The binder, a three-helix miniprotein of 70 residues, covered a surface of transthyretin-like protein 46 made of strands, neighbouring loops and a short helix, where aromatic and aliphatic side chains lay among charged ones. All structures and outcomes described here were predicted by a model, and none was measured.

Target sequence: MLLHFTGVLFFIFSTTVHCDLQRVIVKGKLMCGDKPAANIALKLVDIDIGSDDVLDKKTTDKEGNFIVDGKTSEMTNIDPILKIYHDCVDYLPCQRRWKIKIPKQYINHEGSKNLKIMDLGTWNLEAHLKEDINCF

Starting binder: QPIDMFQFFAQKFKKQSTSPDEQALFLQLFAEFQEQQDKKGQGEDPTEEELEELYEEFMKMFEERMREQQ

Co-folded model of the target and the binder:
């Protein structure tokens, strides 16, 4: 008596979604004229459709120094931007926004041997660029 | 070790007597310039001589953009 097993061989092709851990580190020092720009808000964000994903939030210290260090896991390369929110040159309830796109070379991928840090150096927020103003 | 383009440009730029407006514009334009060079297939490890030529290109773009701010 021969039992015919019609085994349905389920080929489970595991389509693994590979996210890449991506880390961005930016440091610098902000001045307001001749004085350190303390307590300046910074956001490291990944630009996305709809809204930005916040990777890190920091403020400058008493000497105007900062370091932002953000990580995320995504399938495609992120588009990191450092946003700097300040009122160094404004008296009224206005806040200027600097947007600094981070070059792709500073995106550290999983397994990277040489951690890259973008050092902006020292920069003065006393700027009056036409497109930087956001008043309440 | 490859020469970091940002550090090379920033050092040359800051040796000039620059205003805060010029510094802010430099920061805003550098990533745009880098992206343009990547699209042209520019090498990832430029020599110092190539960096000097790239800096001259960047400064032309910077000076044009500064005129637009006025």
């Amino acid at each position: 008596m021969l039992l015919h097993f019609t085994g349905v061989l389920f080929f489970i092709f595991s389509t693994t979604v590979h996210c890449d851990l991506q880390r961005v580190i930016v440091k610098g020092k902000l001045m307001c004229g001749d004085k350190p720009a303390a307590n300046i808000a910074l956001k490291l964000v990944d630009i996305d459709i709809g809204s930005d994903d916040v990777l890190d939030k920091k403020t400058t210290d008493k000497e105007g120094n900062f370091i932002v260090d953000g990580k995320t896991s995504e399938m495609t390369n992120i588009d990191p931007i450092l946003k700097i929110y300040h009122d160094c040159v404004d008296y009224l309830p206005c806040q200027r926004r600097w947007k600094i796109k981070i070059p792709k070379q500073y995106i550290n991928h999983e397994g990277s041997k040489n951690l890259k840090i973008m050092d902006l150096g020292t920069w003065n927020l006393e700027a009056h660029l036409k497109e930087d103003i956001n008043c309440f | 070790q490859p020469i970091d383009m940002f550090q090379f440009f920033a050092q040359k730029f800051k040796k000039q007597s620059t205003s805060p407006d010029e510094q802010a514009l430099f920061l805003q334009l550098f990533a745009e310039f880098q992206e343009q060079q990547d699209k042209k297939g520019q090498g990832e490890d430029p020599t110092e001589e190539e960096l000097e030529e790239l800096y001259e290109e960047f400064m032309k773009m910077f000076e044009e953009r500064m005129r637009e701010q006025q």

Below, residues numbered up to 70 belong to the binder, and higher numbers to the target. Each candidate was built on, and compared with, the best design so far.

The first candidate had aspartate in place of Glu35, a helix 2 residue that formed a salt bridge with target Lys101. The edit was predicted to be neutral and was not kept. Aspartate made the same bridge, so the shorter acid apparently reached well enough.

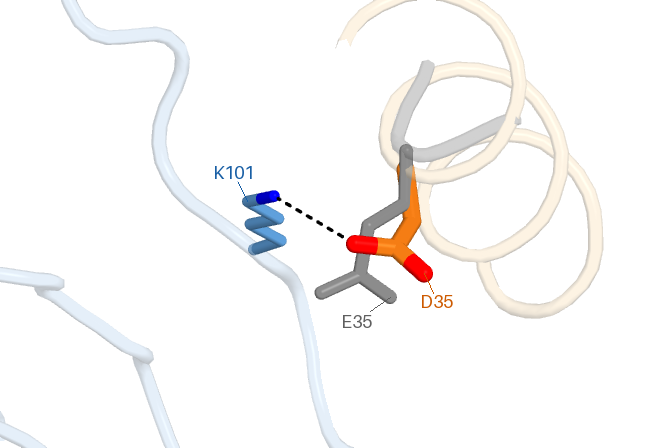
Aspartate (orange) in place of Glu35 (gray) beside target Lys101 (blue), with the old binder laid onto the new pose. Throughout, dashed lines are the polar contacts of just the one model drawn; a bond that most other predictions lack is treated as absent in the text.

Helix 1 received tryptophan in place of Phe6, which lay against target Met118 and Leu120, and lysine in place of Ala10, which had no stable contact. Computed binding went up, and both edits were carried forward. Trp6 kept the old contacts and added Tyr106, Lys10 reached Trp123, and both hydrogen-bonded to the backbone of Asp119. Binder Phe13 also met Trp123. Both new side chains offered more reach and a hydrogen-bond donor, so either could have helped.

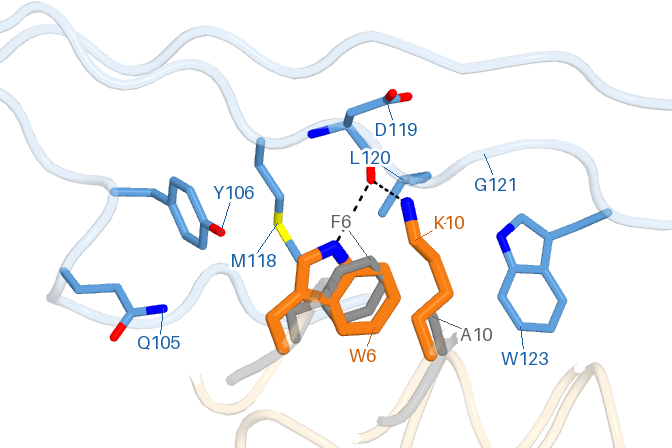
Tryptophan in place of Phe6 and lysine in place of Ala10, with target Tyr106, Met118, Asp119, Leu120 and Trp123.

Next came leucine in place of Pro20, which touched target Glu126 and Ala127, and histidine in place of Gln34, which hydrogen-bonded to Gln105. This helix 2 pair scored below the best design so far. Leu20 met Asn124 instead, and His34 rested on Pro103. The lost hydrogen bond may have contributed.

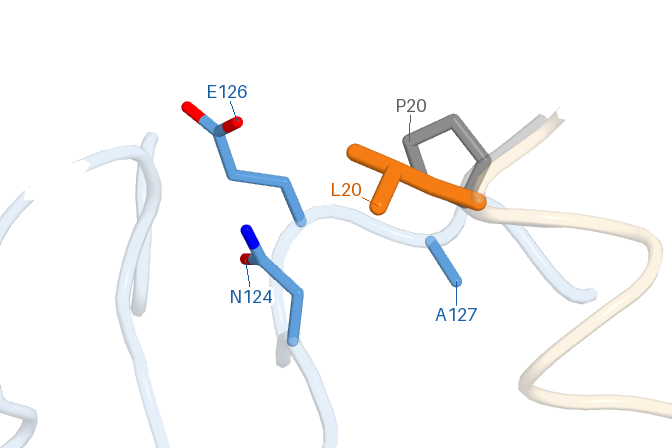
Leucine in place of Pro20, with target Asn124, Glu126 and Ala127.

Lysine was tried in place of Trp6, which contacted target Tyr106, Met118, Leu120 and the Asp119 backbone. By the model, this candidate was far less likely to bind, and it could not be placed reliably. A flexible, charged side chain probably suited this largely hydrophobic patch poorly.

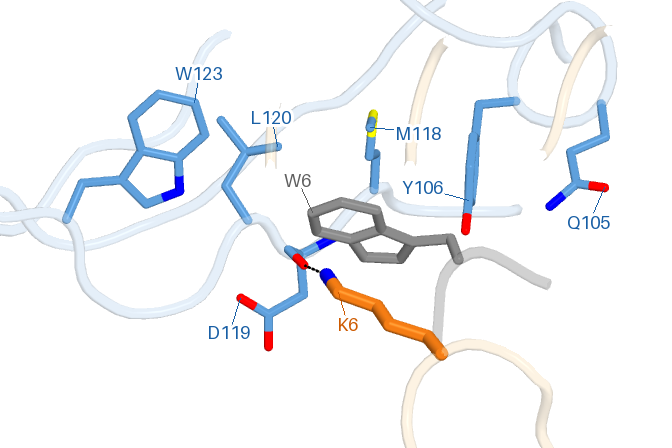
Lysine in place of Trp6, with target Tyr106, Met118, Asp119 and Leu120.

Another candidate restored phenylalanine in place of Trp6 on that patch and put arginine in place of Lys14, which touched target Trp123 and bonded to the Thr122 backbone. The pair was predicted to weaken binding. Phe6 lacked the Tyr106 contact and the Asp119 bond, while Arg14 held Thr122 but left Trp123. Either loss could have mattered.

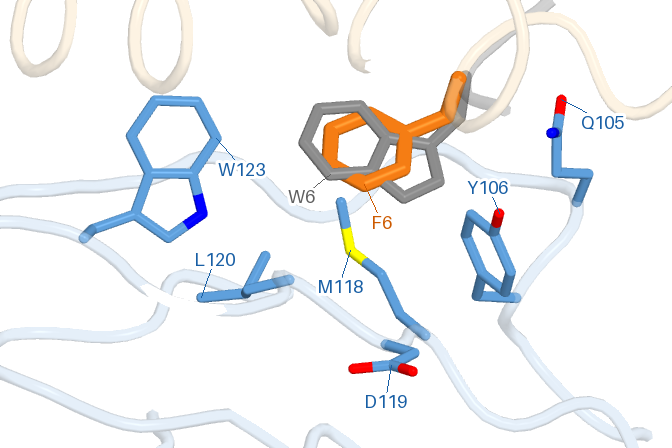
Phenylalanine in place of Trp6, with target Tyr106, Met118, Asp119 and Leu120.

Glycine went in place of Lys10, which lay on target Trp123 and bonded to the Asp119 backbone. Computed binding went down. Gly10 made no lasting contact, Phe13 left Trp123, and Lys14 lost its bond to Thr122. The lysine therefore seemed useful, although glycine may also have loosened helix 1.

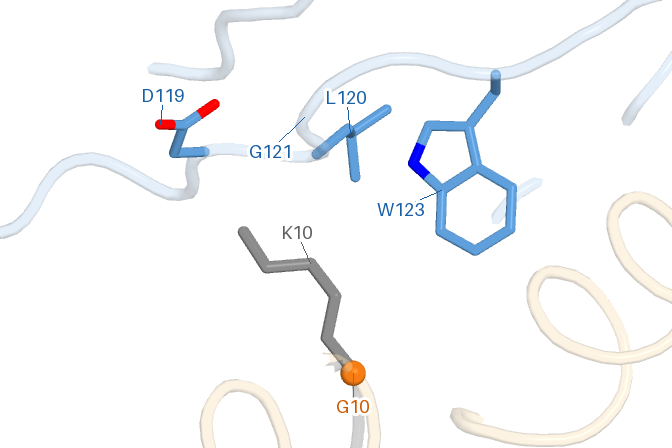
Glycine in place of Lys10, with target Asp119, Leu120, Gly121 and Trp123.

Leucine in place of Pro20, the residue against target Glu126 and Ala127, was then tried alone. It scored about level with the best design so far and was not kept. Leu20 traded Ala127 for Asn124, apparently an even exchange, which pointed to His34 as the likelier cause of the earlier pair's decline.

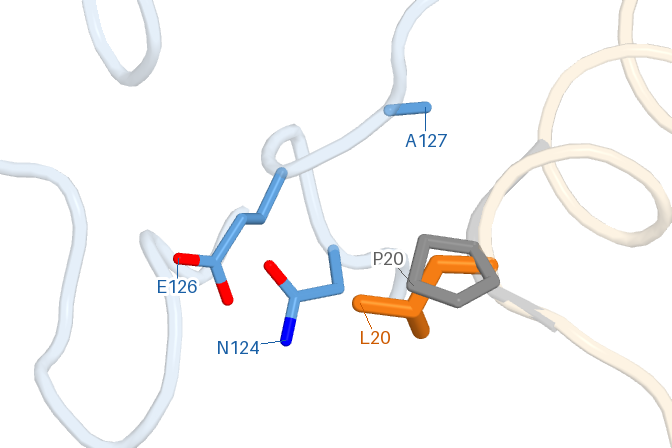
Leucine in place of Pro20, beside target Asn124, Glu126 and Ala127.

In helix 3, histidine went in place of Phe62, which had no persistent contact with the target. The edit was predicted to be beneficial and was carried forward. His62 made no such contact either, so the contacts did not explain the gain.

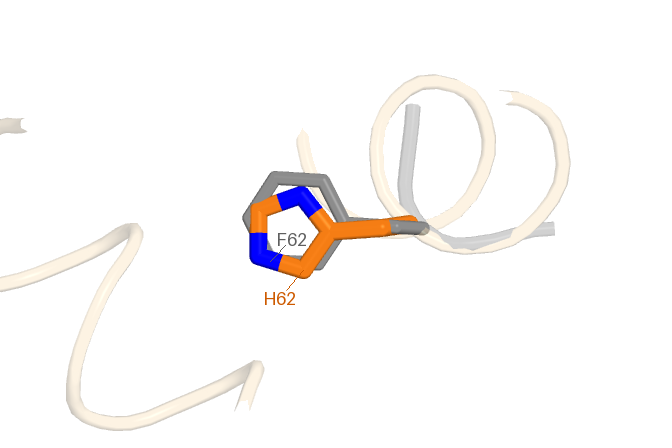
Histidine in place of Phe62, with no target residue near enough to draw.

One candidate combined valine in place of Phe26, which pressed on target Trp123 from helix 2, with arginine in place of Gln70, which only grazed Lys130. It scored far below the best design so far, with no dependable binding position. Losing the ring against Trp123 was a plausible cause, though the two edits were not separated.

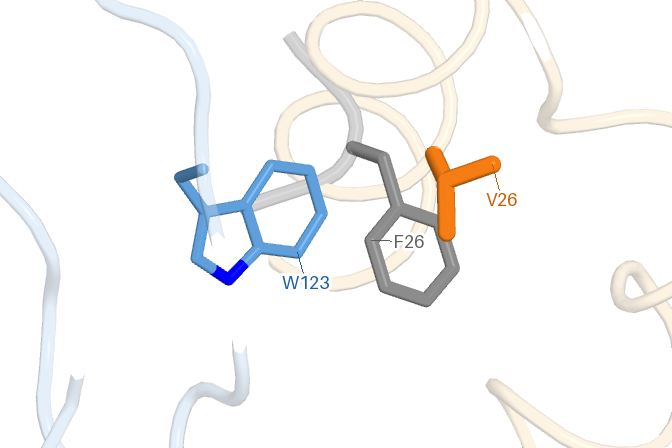
Valine in place of Phe26, with target Trp123.

Leucine in place of Pro20, which by then touched only target Ala127, was paired with aspartate in place of Glu32, a helix 2 residue without a regular partner. The pair was predicted to strengthen binding, and both edits were kept. Leu20 lay against Asn124 and Glu126, and Asp32 formed a salt bridge with Lys101. Leucine's earlier neutrality suggested that the bridge mattered more, but Asp32 was not tested alone.

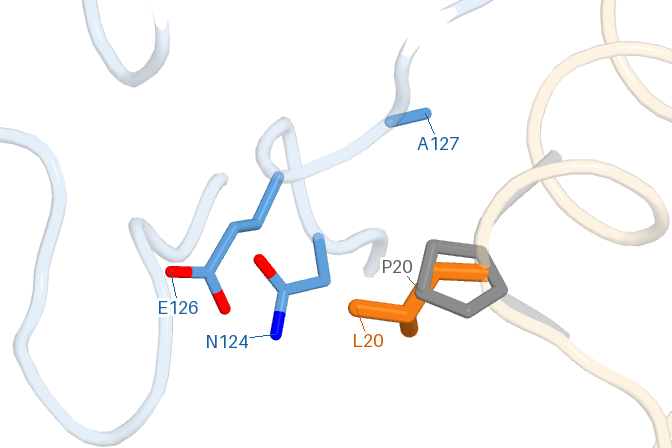
Leucine in place of Pro20, near target Asn124, Glu126 and Ala127.

Methionine was put in place of Trp6, which spanned target Tyr106, Met118 and Leu120 and bonded to the Asp119 backbone. The model rated the edit deleterious. Met6 touched only Met118, and binder Asp4 lost its bond to Tyr106. Hydrophobicity alone seemed a poor substitute for the broad indole ring and its NH donor.

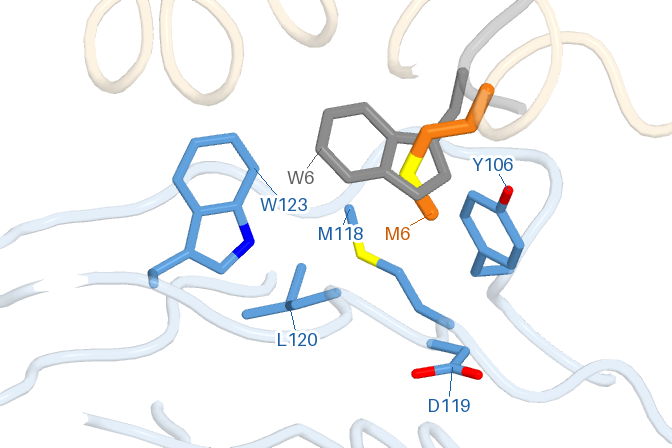
Methionine in place of Trp6, with target Tyr106, Met118, Asp119 and Leu120.

The next candidate had tyrosine in place of Asp32, a salt-bridge partner of target Lys101. Computed binding went down sharply. Tyr32 found no stable partner and the binder shifted, with Lys10 and Lys14 losing their bonds to the target backbone. Since Glu32 had managed without the bridge, the ring's bulk or the missing negative charge probably cost more than that one contact.

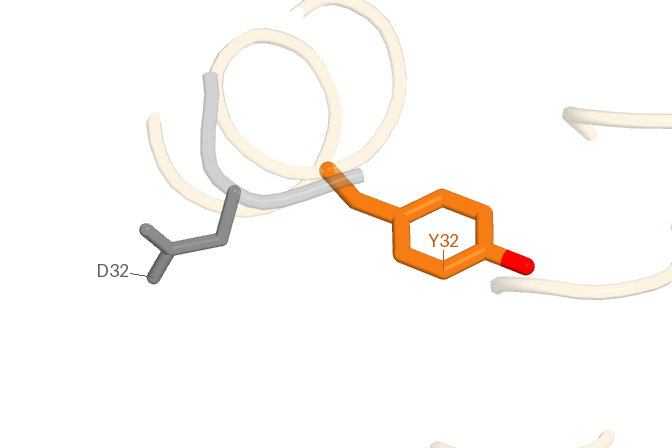
Tyrosine in place of Asp32, with the old binder laid onto the new pose and no target residue near enough to draw.

Helix 2 then took leucine in place of Asp21, which touched target His128 and Leu129 and bonded to the His128 backbone, and serine in place of Ala24, which sat against Trp98 and Leu129. By the model, this candidate was less likely to bind. Leu21 kept only Leu129, while Ser24 touched Trp98 and Ala127. The lost hydrogen bond or a hydroxyl on a nonpolar surface could have been responsible.

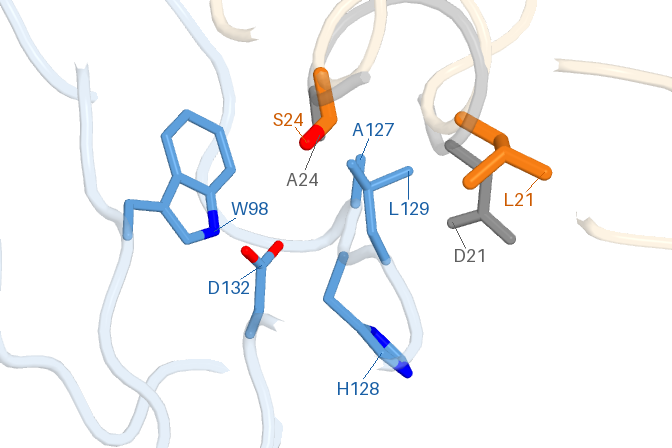
Leucine in place of Asp21 and serine in place of Ala24, with target Trp98, Ala127, His128 and Leu129.

Glutamate was tried in place of Gln28, which lay on target Trp98 and hydrogen-bonded to Asp132 and the Lys99 backbone. The edit was predicted to weaken binding. Glu28 lost those contacts, touched Leu129 and sat near Glu131. Exchanging an amide donor for a negative charge probably brought repulsion from this acidic stretch.

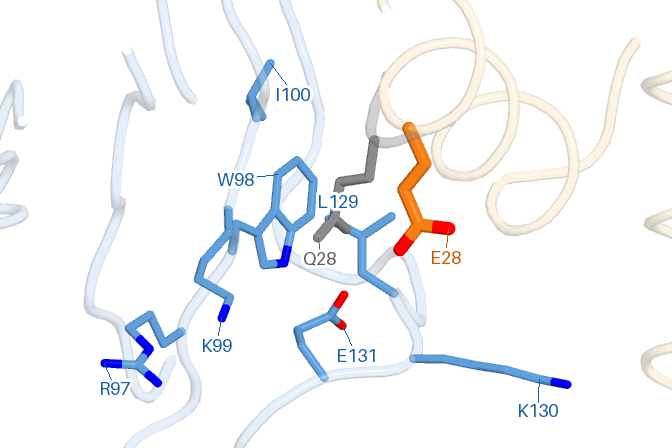
Glutamate in place of Gln28, with target Trp98, Lys99, Leu129 and Glu131.

Histidine in place of Trp6, on target Tyr106, Met118 and Leu120, came together with arginine in place of Leu27, which nestled among Trp98, Ile100, Leu120 and Trp123. Computed binding fell steeply, and the model settled on no clear arrangement. A charge in the hydrophobic centre, a smaller ring at position 6, or both may have been to blame.

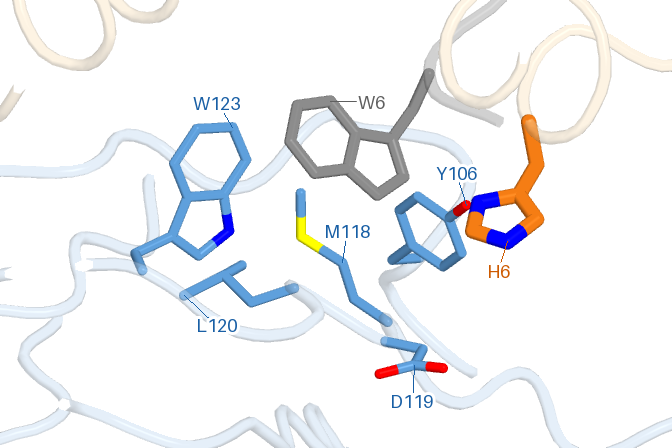
Histidine in place of Trp6, laid onto the earlier design's pose, with target Tyr106, Met118 and Leu120.

Lysine went in place of Leu20, which rested on target Asn124 and Glu126. The candidate scored above the best design so far and replaced it. Lys20 touched the same residues, and binder Asp4 gained a hydrogen bond to Gln105. A positive charge near Glu126 may have helped, although no salt bridge appeared.

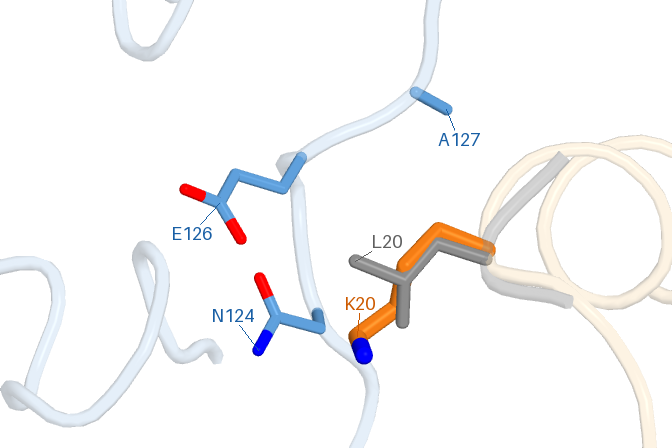
Lysine in place of Leu20, with target Asn124, Glu126 and Ala127.

Leucine in place of Ala24, against target Trp98 and Leu129, was combined with tyrosine in place of Phe30, against Pro103. The pair was predicted to be strongly deleterious and gave no trustworthy complex. Both edits enlarged side chains at the interface, so crowding at either site was possible.

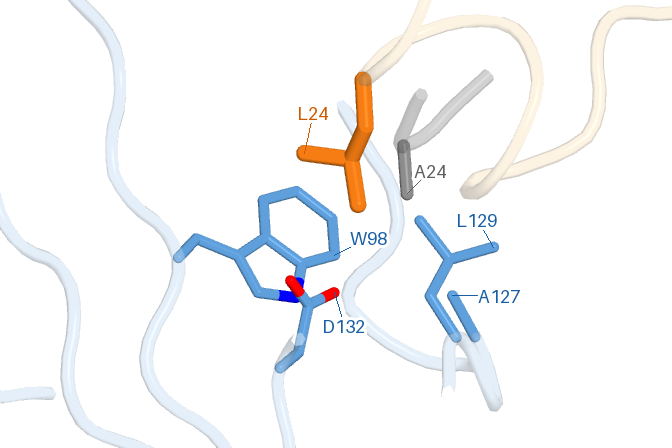
Leucine in place of Ala24, laid onto the earlier design's pose, with target Trp98, Ala127, Leu129 and Asp132.

Leucine was put in place of Phe26, whose ring met target Trp123. This was predicted to weaken binding greatly, and the binder could not be positioned with confidence. Together with the valine candidate, it suggested that a smaller aliphatic side chain could not replace the ring, whether in contacting Trp123 or in supporting the binder's fold.

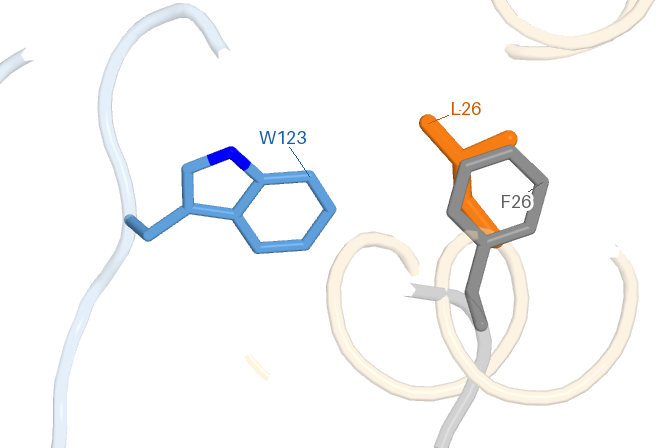
Leucine in place of Phe26, with target Trp123.

The best design overall carried Trp6, Lys10, Lys20, Asp32 and His62. It scored far above the starting binder, and its interface was predicted with confidence.

Final binder: QPIDMWQFFKQKFKKQSTSKDEQALFLQLFADFQEQQDKKGQGEDPTEEELEELYEEFMKMHEERMREQQ

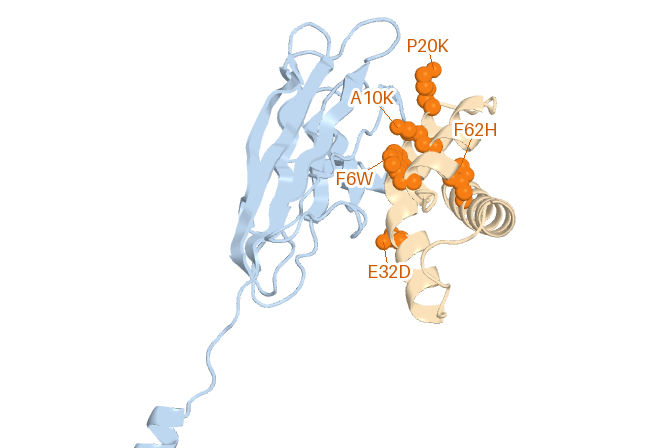
The final complex, with the target pale blue, the binder pale orange and the side chains that differ from the start as orange spheres.

The predictions favored a binder that covered the target's hydrophobic centre from helices 1 and 2. That meant tryptophan at position 6 over Tyr106, Met118 and Leu120, and phenylalanine at 26 against Trp123. On the weaker evidence of paired edits, it also meant leucine at 27, a small nonpolar residue at 24 and phenylalanine at 30. Around this centre they favored side chains that hydrogen-bonded to the target backbone, namely Lys10, the neutral Gln28 and, less certainly, Lys14 and Asp21. They also favored complementary charges, with acids at 32 and 35 facing Lys101 and lysine at 20 near Glu126. They disfavored smaller side chains at 6 or 26, charge on the hydrophobic patch, glycine at 10, an acid at 28 and a bulky ring at 32.